User: The target is a bacterial DUF433 domain-containing protein.

Target sequence: MTLHERIVRDPVICGGQPTFRGTRVLLRTVLGYLAHGERTETLLSDFPTLTEDDVRAAIAFAAASAAEDLPAPPPAPKDLKVA

Starting binder: GEARLRRYLRRKLRASERVIDRVVLRFKNFLDADEAAEEAGNPEEKRRARADFMRDMRHLGKRFAKLAREPKALKAALQ

This is the structural model for those sequences.
């Protein structure tokens, strides 16, 4: 699973805001921890469903957003989940 | 707003600012999940979001778990 595949939009979770696949953890929550200077160890202890690769994905997403060239994370499928 | 929530948490927890930051971020994450589930009329997802929040706060300690059992006070402080 590539880093950008780890961040998804599931309409049932947090209203479709970007979350880490399979969790209710918002991308912005992890970025908030990092912005406050929390160590990765503390973050992973607080969110045991996440891995180091999820933290790397959050950072990669932020870097891409700063460049404004990376597409938004794909929506998590719903019924039709057409894509 | 958030400043009011932080003042409330400082009174209740007597924790460092870094711990308060973590609690604020976790509470806002819970609110997003809970409110979205409420708007969608999805009681199962609402229950799961609350269970996640309770587990998260219990992991931080007894005082945190006590706060998590009454999220209405936290919501009122945030507003």
């Amino acid at each position: 699973m590539t880093l950008h595949e780890r961040i998804v939009r599931d309409p049932v979770i947090c209203g479709g805001q970007p979350t880490f696949r399979g969790t209710r953890v918002l991308l912005r929550t992890v970025l908030g921890y990092l912005a406050h200077g929390e160590r990765t160890e503390t973050l992973l202890s607080d969110f045991p469903t996440l891995t180091e690769d999820d933290v790397r994905a959050a950072i990669a997403f932020a870097a891409a957003s700063a460049a404004e060239d990376l597409p938004a994370p794909p929506p998590a499928p719903k019924d039709l989940k057409v894509a | 707003g958030e400043a009011r929530l932080r003042r409330y948490l400082r009174r209740k927890l007597r924790a460092s600012e870094r711990v308060i930051d973590r609690v604020v971020l976790r509470f806002k994450n819970f609110l997003d999940a809970d409110e979205a589930a409420e708007e969608a009329g999805n009681p199962e997802e609402k229950r799961r979001a609350r269970a996640d929040f309770m587990r998260d706060m219990r992991h931080l300690g007894k005082r945190f778990a006590k706060l998590a059992r009454e999220p209405k006070a936290l919501k009122a402080a945030l507003q």

All structures and effects on binding here are a prediction model's estimates, and none has been measured.

The first design changes binder Asp32 to Glu. The aspartate touches target Cys14 and Leu26, hydrogen-bonds to Gln17 and forms a salt bridge with Arg28. Does predicted binding go up, go down or stay flat?

Model: Up, and this design becomes the current lead. Glutamate keeps the hydrogen bond and salt bridge and lies against target Leu26 and Arg28, giving up Cys14. The polar partners are unchanged, so aspartate may simply be the more awkward fit.

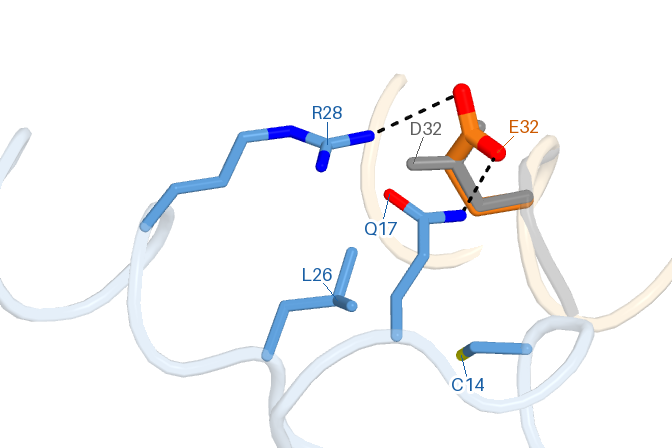
Binder Asp32 to Glu, with the old side chain gray, the new one orange, and target Cys14, Gln17, Leu26 and Arg28 blue. Each close-up shows one of several predicted models, with close polar atoms joined by dashes; only those that persist from model to model count as bonds in the text.

User: Binder Arg22 rests against target Tyr33, Glu38 and Thr42 and pairs with Asp46. Should I expect Arg22 to His to leave binding intact, or change it?

Model: Expect a change, much for the worse. The model cannot place this binder reliably. Histidine is shorter and mostly neutral, so it probably cannot replace arginine's reach and charge in this acidic patch.

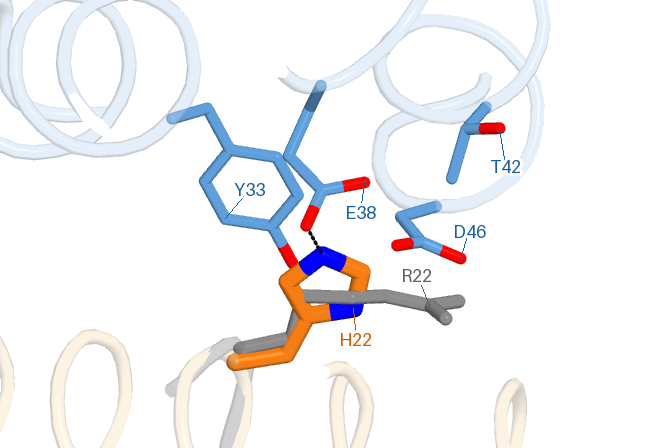
Binder Arg22 to His, beside target Tyr33, Glu38, Thr42 and Asp46.

User: Binder Arg18 hydrogen-bonds to the backbone of target Gly37 and pairs with Glu38, while binder Asp52 pairs with target Arg24. Does combining Arg18 to Phe with Asp52 to Glu hurt or help?

Model: It hurts predicted binding badly. Phe18 only grazes target His36 and Glu38, and binder Arg26 loses its hydrogen bond to the backbone of target Asp46. Glu52 keeps the salt bridge, which makes the loss of Arg18 the likelier cause, though the substitutions are not separated.

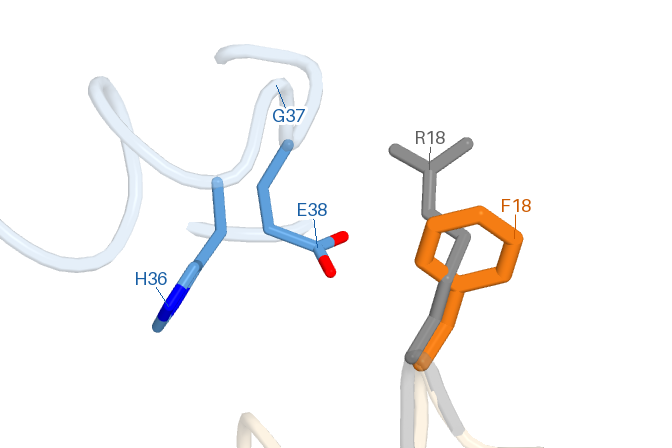
Binder Arg18 to Phe, near target His36, Gly37 and Glu38.

User: Binder Glu45 also forms a salt bridge with target Arg24. Is the binder predicted to bind better with Glu45 to Gln?

Model: No, far worse, and no dependable arrangement of the complex emerges. Glutamine has nearly the same shape but no charge, suggesting that an acid here helps hold the binder's third helix against target Arg24.

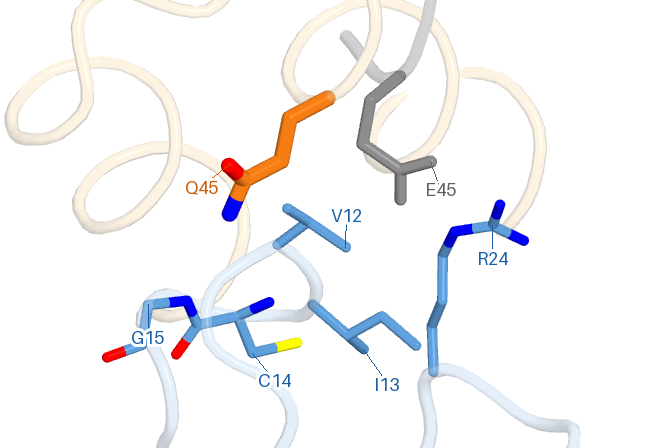
Binder Glu45 to Gln, with target Val12, Ile13, Cys14, Gly15 and Arg24.

User: If the binder carried Asp52 to Ser, replacing its other salt-bridge partner for target Arg24, would predicted binding get stronger?

Model: No, it would stay about the same, and the current lead keeps Asp52. Serine hardly reaches target Arg24, so this salt bridge looks dispensable. Two acids paired with one arginine need not matter equally.

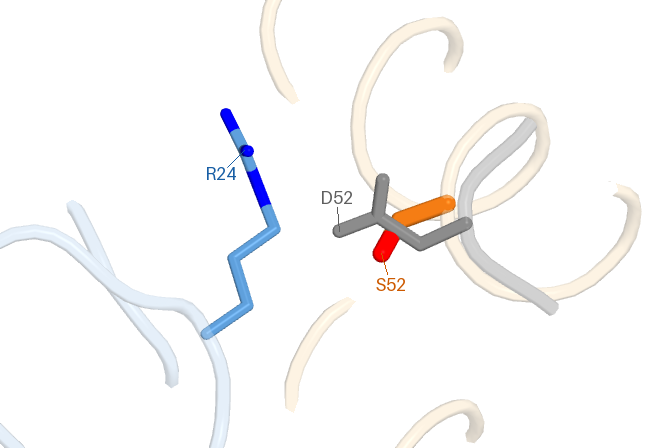
Binder Asp52 to Ser, near target Arg24.

User: Binder Arg48 lies against target Arg24, bringing two positive charges together. What does Arg48 to Leu do to the interaction?

Model: It tightens the predicted interaction, so Leu48 joins Glu32 in the current lead. Leucine makes only glancing contact with target Arg24, and the gain probably comes from relieving charge repulsion.

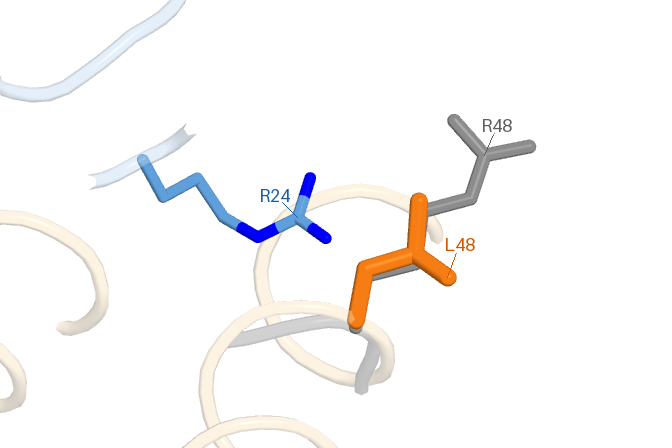
Binder Arg48 to Leu, beside target Arg24.

User: Binder Asn29 hydrogen-bonds to target Thr29 and the backbone of Arg24 and Leu26, and nestles against Leu26 and Thr29. With Asn29 to Arg, is predicted binding up, down or flat?

Model: Sharply down, with no trustworthy placement of the binder. Asparagine's compact amide can both donate and accept hydrogen bonds, which suits exposed backbone. Arginine is probably too long for this site, and its side chain only donates.

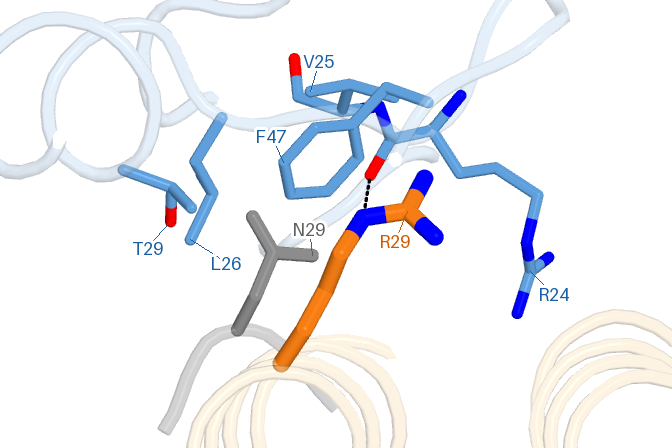
Binder Asn29 to Arg, among target Arg24, Val25, Leu26, Thr29 and Phe47.

User: Binder Leu25 sits against target Gly32, Tyr33 and His36, and binder Ala33 just brushes target Cys14. Should I expect Leu25 to Val with Ala33 to Val to preserve binding, or change it?

Model: Expect it to become much worse. Val25 keeps only target Tyr33, while binder Val33 and Leu48 meet target Arg24. Binder Arg18 and Glu32 lose their hydrogen bonds, and Asp21 leaves target His36. Valine may be too short at 25 or too bulky at 33, and its branching suits helices less well, but neither substitution can be singled out.

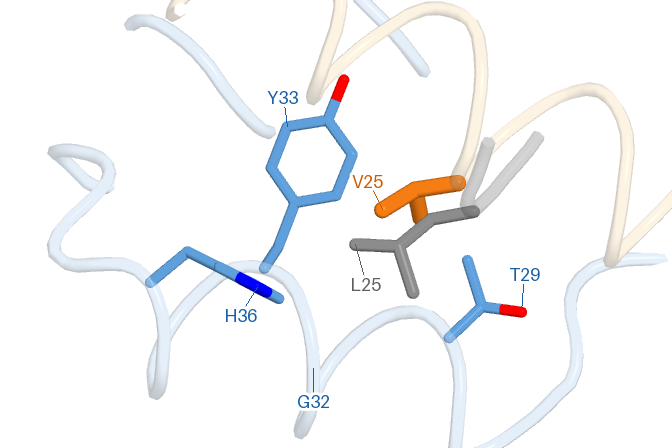
Binder Leu25 to Val, facing target Thr29, Gly32, Tyr33 and His36.

User: Binder Arg18 engages target Gly37 and Glu38, and binder Glu45 pairs with target Arg24. Does Arg18 to Met together with Glu45 to Asp hurt or help?

Model: In the predictions it hurts greatly. Met18 touches target Glu38 but offers neither salt bridge nor backbone hydrogen bond. Asp45 still pairs with target Arg24, which binder Ala33 and Leu48 now also contact. Losing Arg18 is again a plausible cause, although the shorter acid could contribute.

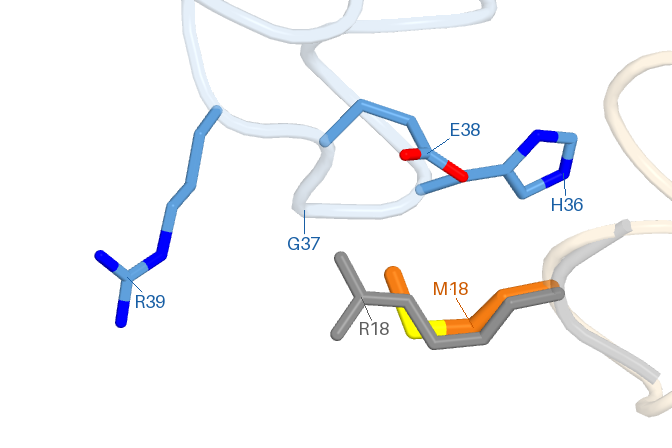
Binder Arg18 to Met, near target His36, Gly37, Glu38 and Arg39.

User: Binder Glu32 hydrogen-bonds to target Gln17, touches Leu26 and pairs with Arg28. Does the model have the binder binding better with Glu32 to Ala?

Model: No, about the same, and Glu32 stays. Alanine gives up those contacts and rests on target Cys14. The polar bonds seem to add little overall, so the earlier gain may owe more to removing aspartate, which favors helices less than either glutamate or alanine.

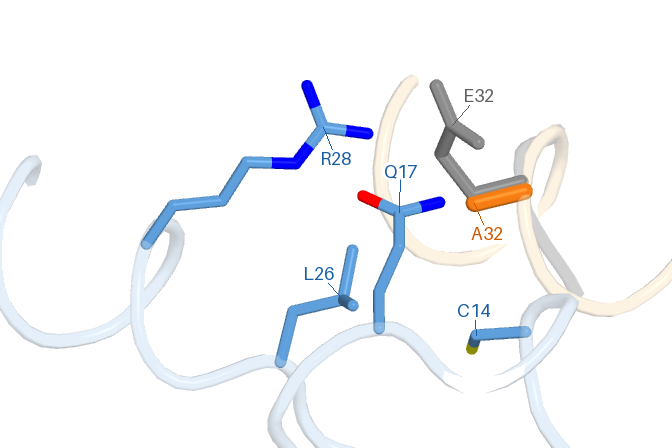
Binder Glu32 to Ala, with target Cys14, Gln17, Leu26 and Arg28.

User: Binder Ala49 makes only faint contact with target Arg24. If the binder carried Ala49 to Leu, would binding get stronger?

Model: No, it is predicted to weaken severely, and the model gives no convincing complex. There are no new contacts to interpret, but leucine may crowd the space that target Arg24 occupies.

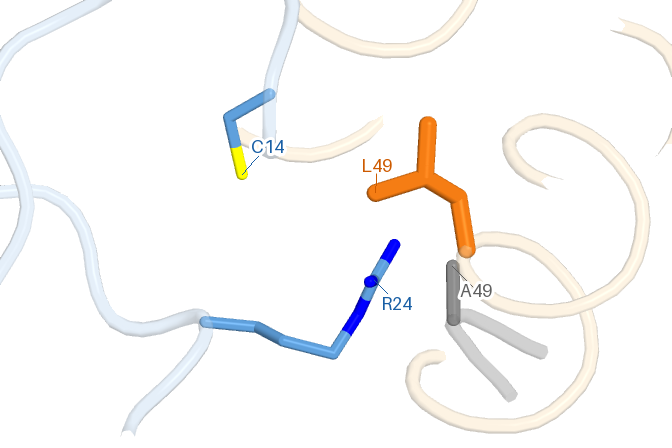
Binder Ala49 to Leu, near target Cys14 and Arg24.

User: Binder His59 skims target Ser45. What does His59 to Tyr do to the interaction?

Model: It loosens the predicted interaction considerably. Tyrosine gains a hydrogen bond to target Ser45, so the contacts do not explain the drop.

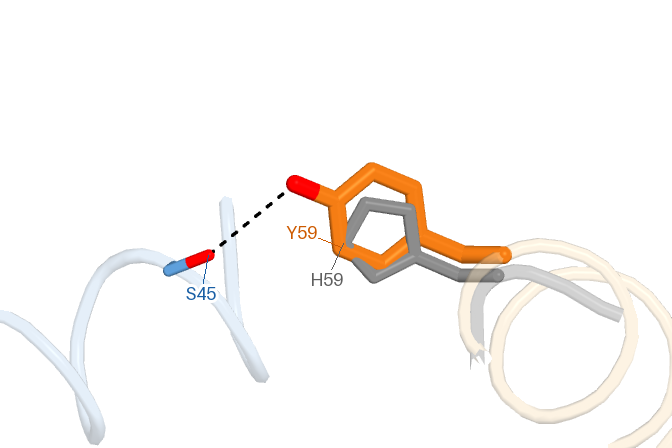
Binder His59 to Tyr, beside target Ser45.

User: Now take Arg22 to His in the current lead, which has since gained Leu48. The arginine touches target Tyr33, Glu38 and Thr42 and pairs with Asp46. Is predicted binding up, down or flat?

Model: Far down again, though this time there is a complex to inspect. His22 touches target Tyr33 and hydrogen-bonds to Glu38, but loses Thr42 and Asp46. Binder Leu48 meets target Arg24, while binder Arg18 lets go of target Gly37 and binder Leu25 leaves target Gly32 and His36. Arg22 appears to steady its neighbors as well as supply a salt bridge.

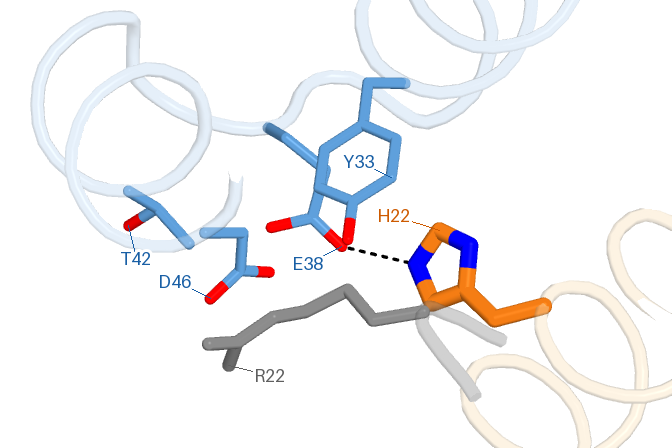
Binder Arg22 to His, with target Tyr33, Glu38, Thr42 and Asp46.

User: Binder Asp21 leans on target His36, and binder Ala40 has no lasting contact with the target. Should I expect Asp21 to Thr with Ala40 to Gln to leave binding intact, or change it?

Model: Expect a change for the better, and both enter the current lead. Thr21 stays on target His36, Gln40 hydrogen-bonds to the backbone of target Pro11, and binder Glu45 now touches target Val12. Binder Leu25 loses target His36, and binder Glu32 loses its hydrogen bond to target Gln17. The new hold on the Pro11 loop may explain the gain, but either substitution could be responsible.

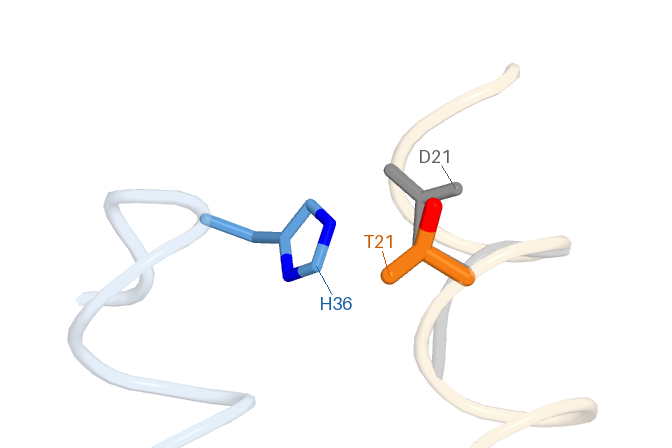
Binder Asp21 to Thr, against target His36.

User: Binder Glu45 now touches target Val12 and pairs with Arg24. Does Glu45 to Arg hurt or help?

Model: It hurts predicted binding. Arginine keeps the Val12 contact but loses the salt bridge. Binder Gln40 also reaches target Val12, and binder Glu32 regains its hydrogen bond to target Gln17, without making up the difference. As with glutamine, the missing negative charge is the likely reason.

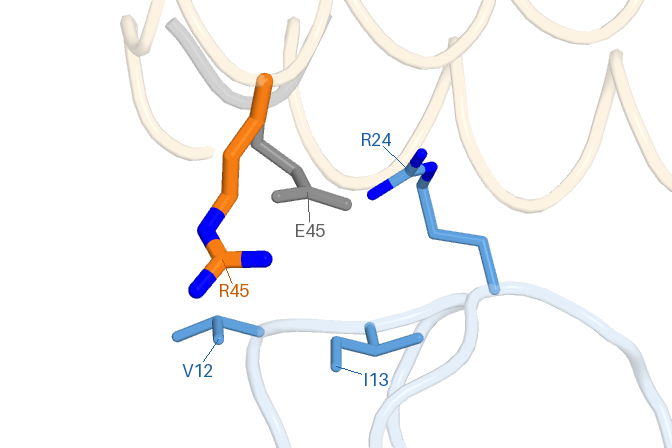
Binder Glu45 to Arg, near target Val12, Ile13 and Arg24.

User: In the current lead, binder Leu48 rests against target Arg24. Is the binder predicted to bind better with Leu48 to Ala?

Model: No, about the same, so Leu48 remains. Alanine scarcely contacts target Arg24, supporting the idea that removing the positive charge matters more than leucine's bulk.

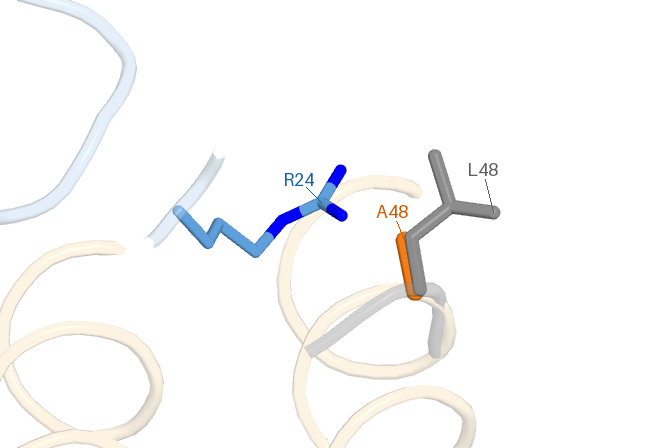
Binder Leu48 to Ala, beside target Arg24.

User: Which design comes out best, and what does this target want from a binder?

Model: The best carries Asp21 to Thr, Asp32 to Glu, Ala40 to Gln and Arg48 to Leu. It is predicted to bind far better than the starting binder, with a confidently modelled interface.

Its sequence: GEARLRRYLRRKLRASERVITRVVLRFKNFLEADEAAEEQGNPEEKRLARADFMRDMRHLGKRFAKLAREPKALKAALQ

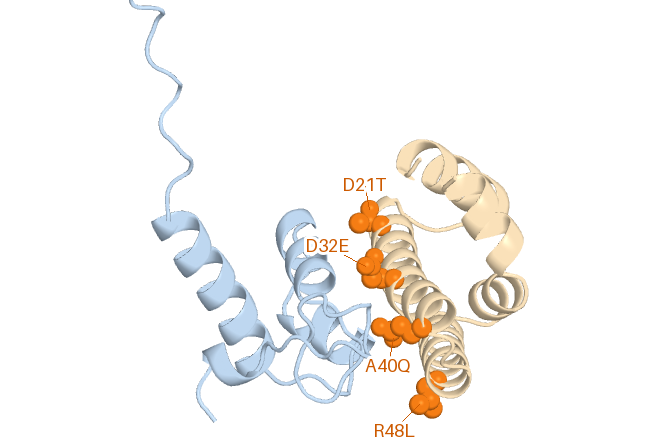
The final complex, with the target pale blue, the binder pale orange and the side chains that differ from the start as orange spheres.

The predictions favor long, positive side chains from the binder's second helix toward target Glu38 and Asp46. The evidence is clearest for binder Arg22. Arg18 is replaced only alongside other substitutions, and Arg26, which contacts target Asp46 and Phe47, is never varied. They also favor the small amide of binder Asn29 against the target backbone, and probably Leu25 over target Gly32 and Tyr33. Binder Thr21 and Gln40 are supported as a pair.

Around target Arg24, the predictions favor glutamate at binder position 45, an uncharged residue at 48 and a small one at 49. Binder positions 32 and 52 are more forgiving, accepting alanine and serine respectively. The choices to avoid, by these predictions, are shortening binder Arg22, neutralizing or reversing the charge of Glu45, putting a positive charge at 48, aspartate at 32, and added bulk at 29, 49 or 59.